# Shaping a minibinder against RusA

The target is RusA from a Planctomycetota bacterium, a nuclease of the family that resolves DNA Holliday junctions. The site spans an exposed strand, a neighbouring helical surface and a short strand pair, and the binder is a 93-residue miniprotein.

Target sequence: MIELDLPYPPSINNYYGYSKRGVYIKSHGRQYRIDVFNLLRELDIQIMQGKLSVDVDLYPPDKRRRDIDNPMKCLLDALEHGGAYVNDSQIYKLVIEKKEKVVGGKCLVRIRSLIN

Starting binder: MPEWEKEYEKVEDKVLEKAKKKGVKNIGAAYVKMKDGESSLLLFLKKKGSLIYPASAFVNKDVELIGVEPESPEYEEYGKAKSVDELLDMFKD

The predicted pose of the binder on its target:
Amino acid sequence: MIELDLPYPPSINNYYGYSKRGVYIKSHGRQYRIDVFNLLRELDIQIMQGKLSVDVDLYPPDKRRRDIDNPMKCLLDALEHGGAYVNDSQIYKLVIEKKEKVVGGKCLVRIRSLIN
Amino acid sequence: MPEWEKEYEKVEDKVLEKAKKKGVKNIGAAYVKMKDGESSLLLFLKKKGSLIYPASAFVNKDVELIGVEPESPEYEEYGKAKSVDELLDMFKD
């Protein structure tokens, strides 16, 4: 089991961009990917293989109706890019709880292997 | 496993069965609980070959579509879906 204390993910509008050549990751998205990668490396996290269960507690910096889906898309992308798992298709159970507002926001992620 | 998660495991099973019958292959789900205790199933849907999810959807314990959030104005037609079946029809491969 892996437990991660991460910054709140950037908004989807600050994560993805569109150009003639297709969809790309914006500077705030690239920085978030770097931050997640550095944390995973600091904790010496090995890439998890096989089926996974992921639990996420979101502590938003503010209140908005769409705070659940947008942060999750960015978070899952950054965890994949950072090497927590090979691909988000490994996630067979995903549970998200929206918690109280905290200054600056944060998210707590727990990743465990599904044995059997 | 908490009782509310078991409830949405059943909802997920029903949605995924519907998706399979309709040929929707790129669907993911999450069990969501809000700070006020409200819960739902969140769907992530995309078409084959897409890098992004054009919409997210929320489904209640009775398998009723309660909201669709288009990712951008160009995807606003997905917000017009009135049922899970109608939404899934929009994502057939």

All structures and binding effects here are computed, and only experiments could confirm them.

At the start, binder residues 31–33 pair backbone to backbone with the target strand running from L94 to K98. The binder's sheet also covers target D69 and K73, and its loops reach toward I12 and V23. Each round edits the incumbent, the best design so far, and is compared with it. Edits always name binder residues.

## The paired strand and its flanks

Round 1 tries V32Y, and the calculation disfavors it. The binder's V32 rests against target I96 in the middle of the strand pairing. The tyrosine variant has no reliable placement, possibly because the ring is too large for that space.

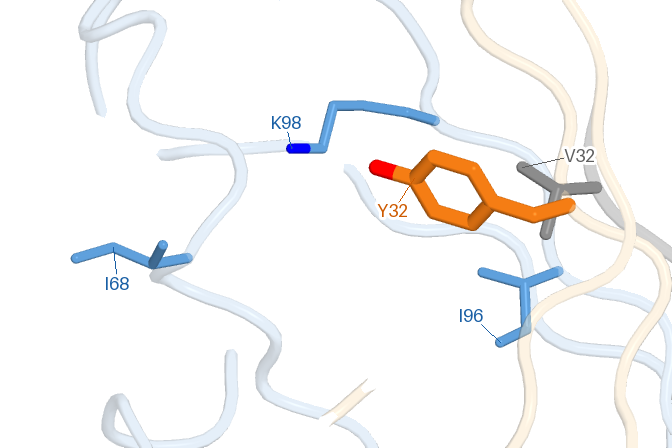
V32Y beside target I68, I96 and K98, with the old side chain gray, the new one orange and target residues blue. Dashes in these pictures mark polar contacts in a single prediction; the text follows the consensus of the predictions, so the two can differ.

With E5D+E71P in round 2, the modelled interaction gets much weaker. In the incumbent, helix residue E5 forms a salt bridge with target K93 and touches V95, while loop residue E71 meets target I12 and K73. The variant cannot be docked confidently. Shorter reach at 5 or a constrained backbone at 71 could be responsible.

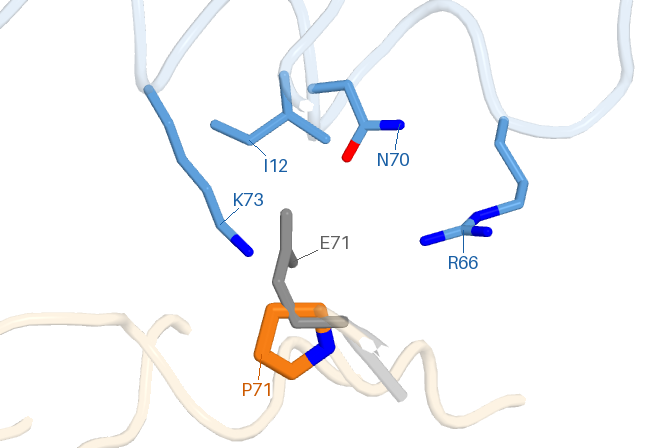
E71P, overlaid on the incumbent's pose, near target I12, R66, N70 and K73.

Round 3, K35N+F44A, underperforms badly in silico. The binder's K35 hydrogen-bonds through its backbone to target K98, and F44 lies against target K73. No dependable complex emerges. Removing the large ring is a plausible cause, though the asparagine may contribute.

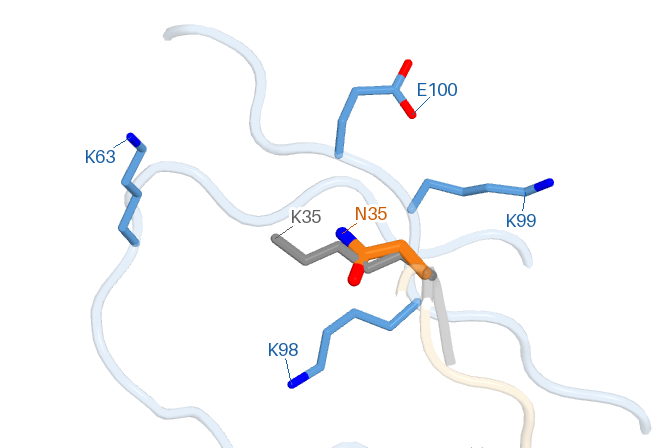
K35N near target K63, K98, K99 and E100.

Round 4 brings E5Q+E71A, which the calculation strongly favors. Q5 stays on target V95 and replaces the K93 salt bridge with a hydrogen bond. A71 gives up the I12 contact and K73 salt bridge, only grazing target Y18 and K73, but it also removes a negative charge from beside target D69. That relief may outweigh the losses, although neither edit is tested alone. Both enter the incumbent.

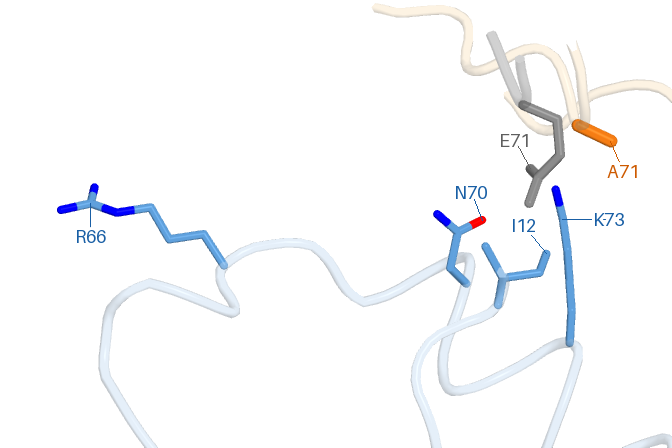
E71A with target I12, R66, N70 and K73.

M1D+Y31M, in round 5, leaves the predicted interaction about level, so the incumbent stands. D1 turns a glancing contact with target K93 into a salt bridge. M31 loses the tyrosine's contact with target V95 but keeps K93 and the backbone bonds to L94 and I96. The changes may offset each other, or both may matter little.

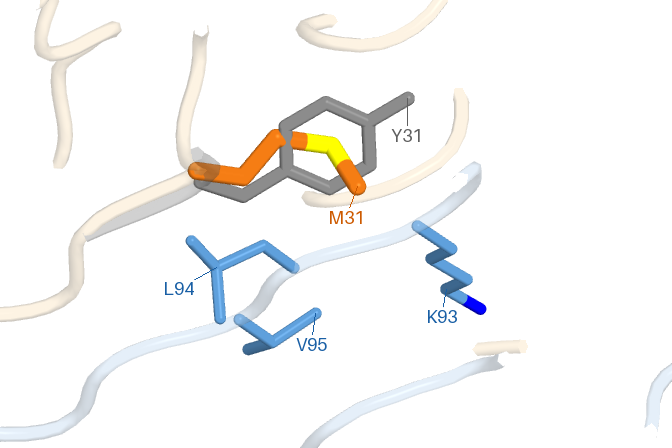
Y31M against target K93, L94 and V95.

In round 6, Y31G+E69D is heavily disfavored by the calculation. The binder's Y31 covers target K93 and V95, and its E69 sits against target D69. The variant's position is uncertain. Glycine is a poor strand former and might loosen the pairing, but the shortened acid could also matter.

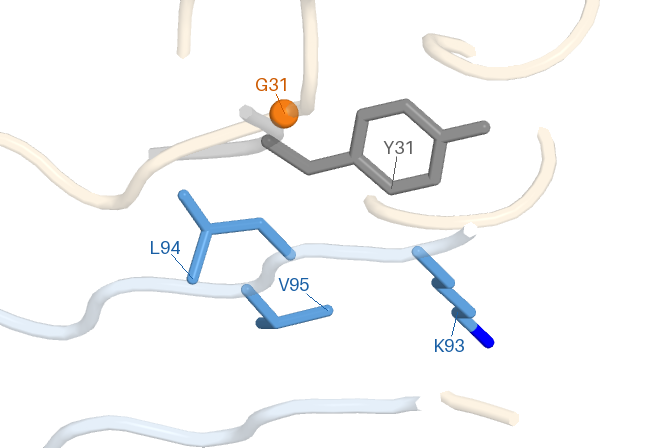
Y31G, overlaid on the incumbent's pose, with target K93, L94 and V95.

## The sheet face and the N-terminus

Round 7 makes S56N, and the modelled interaction weakens sharply. The binder's S56 nestles against target D69 and hydrogen-bonds to it. Asparagine can also donate hydrogen bonds, yet gives no trustworthy pose, suggesting that serine's small size and geometry matter here.

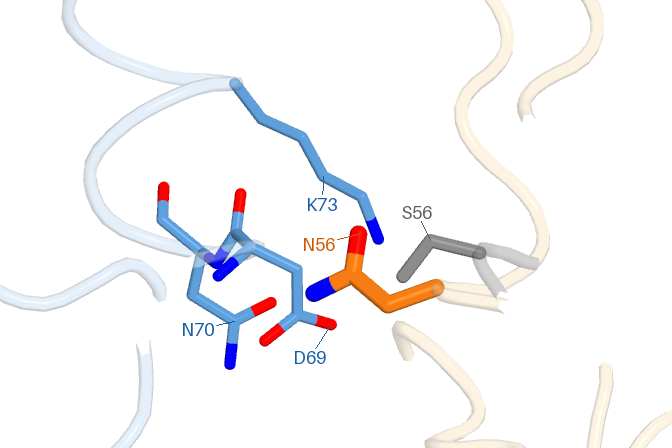
S56N, overlaid on the incumbent's pose, near target D69, N70 and K73.

M1L underperforms in silico in round 8. Methionine and leucine both merely brush target K93 from the binder's N-terminus, so the contacts do not explain the drop.

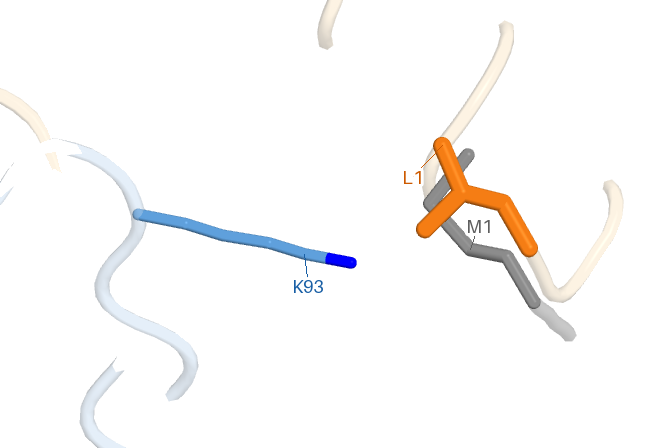
M1L beside target K93.

For round 9, A30R+F58Y, the calculation is strongly unfavorable. The binder's A30 fits against target L94 and I96, and F58 against target D69. No convincing arrangement is found for the variant. A long, charged arginine seems ill suited to that hydrophobic patch, although the added hydroxyl at 58 may share the cost.

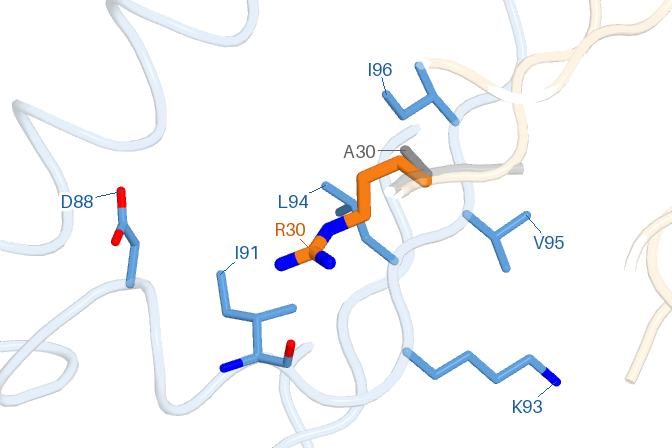
A30R, overlaid on the incumbent's pose, among target D88, I91, K93, L94, V95 and I96.

## Along the paired strand

Round 10 tests Y31F, and the modelled interaction gets far weaker, with no secure placement. Only a hydroxyl is removed, and the tyrosine's hydrogen bonds to target L94 and I96 come from its backbone. Methionine was tolerated here alongside M1D, so the contacts leave this result unexplained.

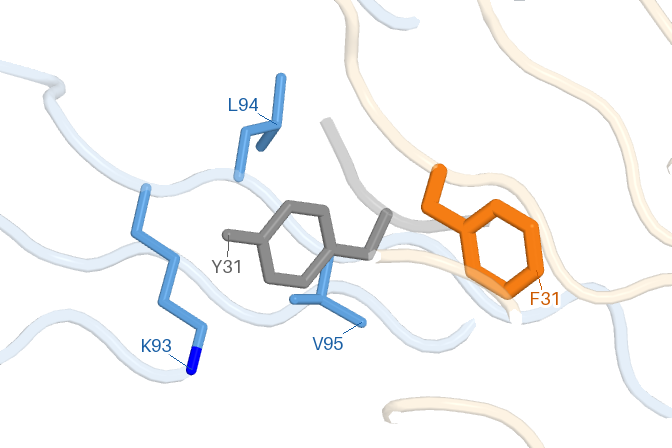
Y31F with target K93, L94 and V95.

Y31K+A71F roughly ties with the incumbent in silico in round 11 and is not kept. K31 preserves the backbone pairing but loses the packing on target K93 and V95, and binder Q5 loses its K93 hydrogen bond. F71 gains contact with target I12 and Y16, perhaps compensating.

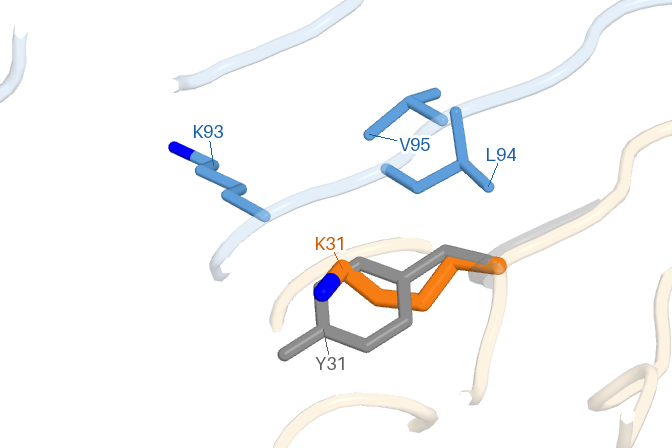
Y31K near target K93, L94 and V95.

In round 12, K35E is favored by the calculation. The lysine bonded through its backbone to target K98 and touched E100. Glutamate keeps that backbone bond, packs against target K98 and K99, and adds a salt bridge to K98. An acid appears to complement this lysine-rich end of the strand, and E35 is carried forward.

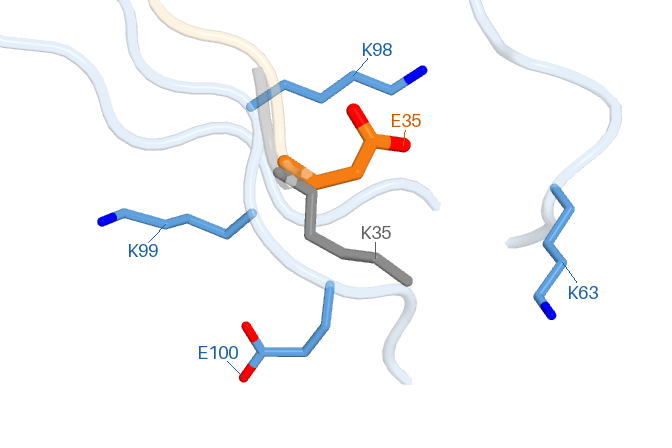
K35E among target K63, K98, K99 and E100.

Round 13 introduces G28L+A29V, and the modelled interaction gets stronger. Glycine made no steady contact, whereas L28 reaches target I91 and L94. V29, like alanine, only skims L94. Elsewhere, binder F44 gains target D69 and I96, and Y53 gains D88, while W4 loses E97. The new hydrophobic packing is an appealing explanation, but valine's preference for strands could also help. The pair joins the incumbent.

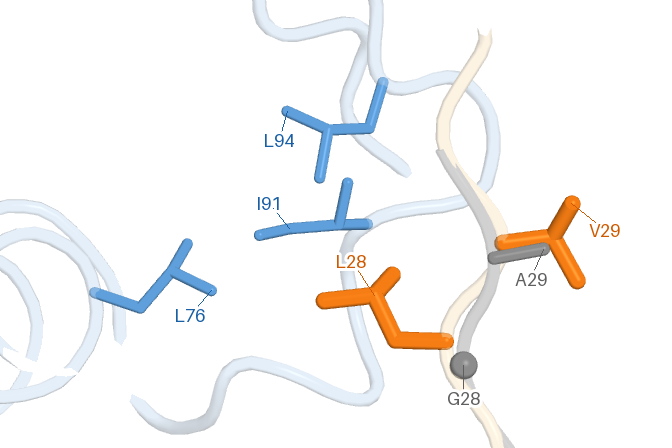
G28L+A29V beside target L76, I91 and L94.

## The core and surrounding loops

Round 14, F44K+K46R, falls far below the incumbent in silico. The binder's F44 spans target D69, M72, K73 and I96. Lysine forms a salt bridge to D69 but loses K73 and I96, and R46 fails to keep the salt bridge K46 made with target D88. Binder L28 and V32 also lose hydrophobic contacts. The new charge pair seems poor compensation for these combined losses.

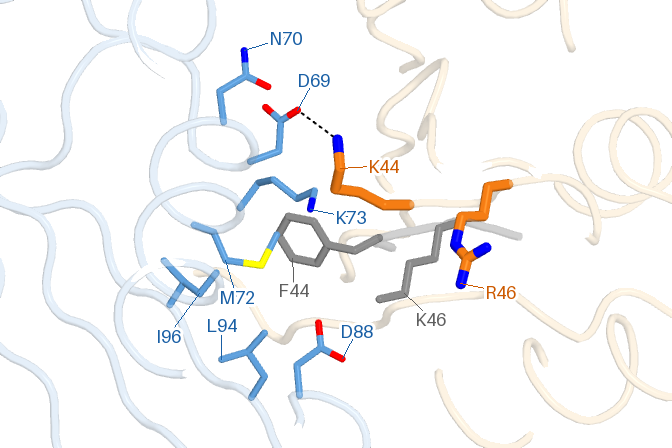
F44K+K46R with target D69, N70, M72, K73, D88, L94 and I96.

The calculation strongly disfavors M1D+K33D in round 15. D1 again pairs with target K93. D33 keeps the backbone bonds to target I96 and K98 but puts a negative charge near E97, while binder E35 loses its K98 salt bridge and F44 loses I96. Since M1D was tolerated in round 5, repulsion at 33 is the likelier cause, though it is not isolated.

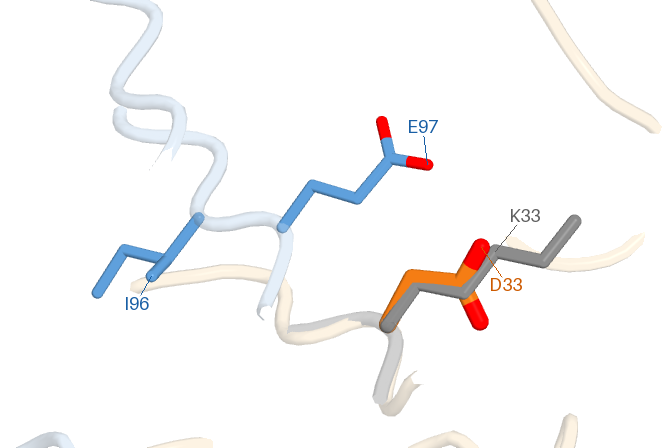
K33D next to target I96 and E97.

With L51Q+Y75N in round 16, the modelled interaction barely changes, and the incumbent remains. Q51 exchanges leucine's packing on target V23 for fleeting contacts with Y16, V23 and D77. N75 hydrogen-bonds to target Y18 where tyrosine packed against it. This edge seems able to accept polar replacements.

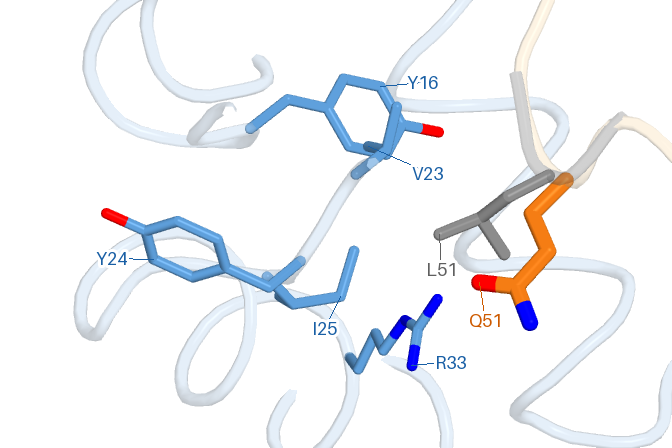
L51Q near target Y16, V23, Y24, I25 and R33.

Round 17 combines E35N+L42F and underperforms by a wide margin in silico. N35 loses both the salt bridge and the backbone bond to target K98. F42 makes no steady contact where leucine met target D69, and neighbouring binder F44 loses D69 and I96. Both asparagine variants at 35 fare poorly, but each includes another edit at the sheet face.

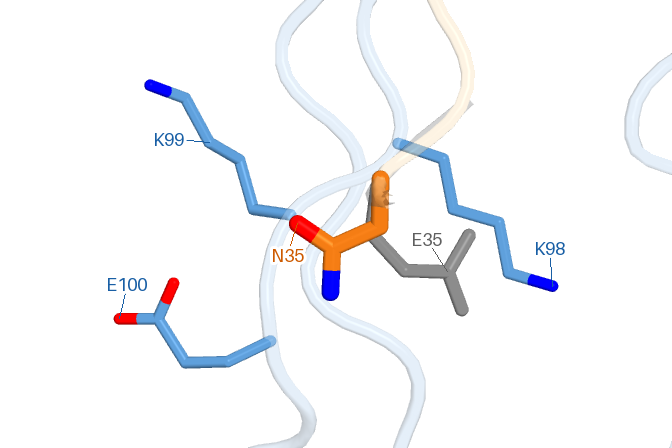
E35N with target K98, K99 and E100.

In round 18, Y31F+E74R is neither favored nor disfavored by the calculation, and it is not adopted. F31 retains target K93 and the backbone pairing. R74 touches target Y18 as glutamate did, while binder I52 loses that contact. Unlike in round 10, phenylalanine is tolerated, so its effect may depend on the surrounding sequence, and the hydroxyl cannot be called essential.

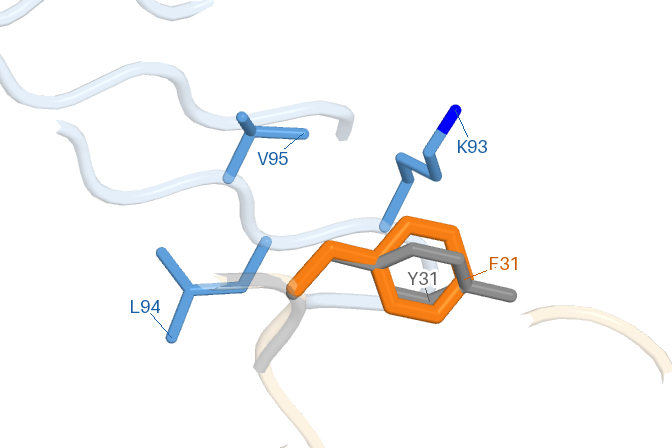
Y31F alongside target K93, L94 and V95.

## What this surface wants

The best design is the round 13 incumbent, carrying E5Q+G28L+A29V+K35E+E71A. It far outperforms the start in silico, and its interface is predicted with confidence.

Final binder: MPEWQKEYEKVEDKVLEKAKKKGVKNILVAYVKMEDGESSLLLFLKKKGSLIYPASAFVNKDVELIGVEPASPEYEEYGKAKSVDELLDMFKD

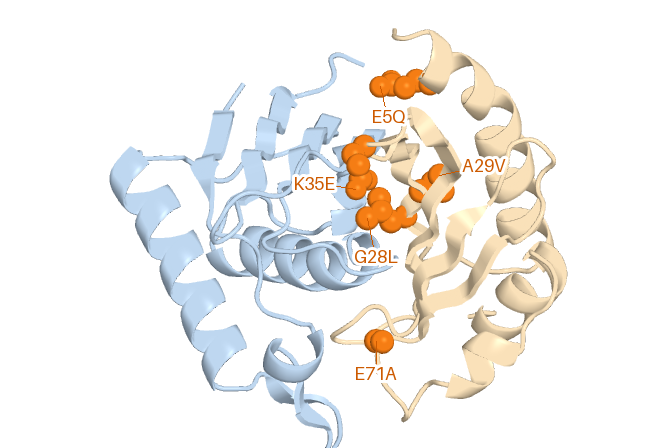
The whole final complex, with the target pale blue, the binder pale orange and side chains that differ from the start as orange spheres.

The predictions favor a binder strand whose backbone at 31, 33 and 35 pairs with target L94, I96 and K98. Around it, they favor leucine at 28 against target I91 and L94, introduced together with valine at 29, and compact hydrophobic residues at 30 and 32 against I96. Position 31 accepts several sizeable side chains, depending on context. Glutamate at 35 complements target K98, and neutral Q5 and A71 are favored as a pair.

Over the target's helical surface, the preferred models keep the broad ring of binder F44, with L42, F58 and the small hydroxyl of S56 around target D69, and K46 paired with target D88. The loop contacts at 51, 74 and 75 appear more forgiving.

The calculations argue against extra bulk at binder positions 32 and 56. With less certainty, because the edits came in pairs, they also discourage arginine at 30, glycine at 31, proline at 71, asparagine at 35, replacing the ring at 44, and acids placed at 33 beside target E97 or at 71 beside target D69.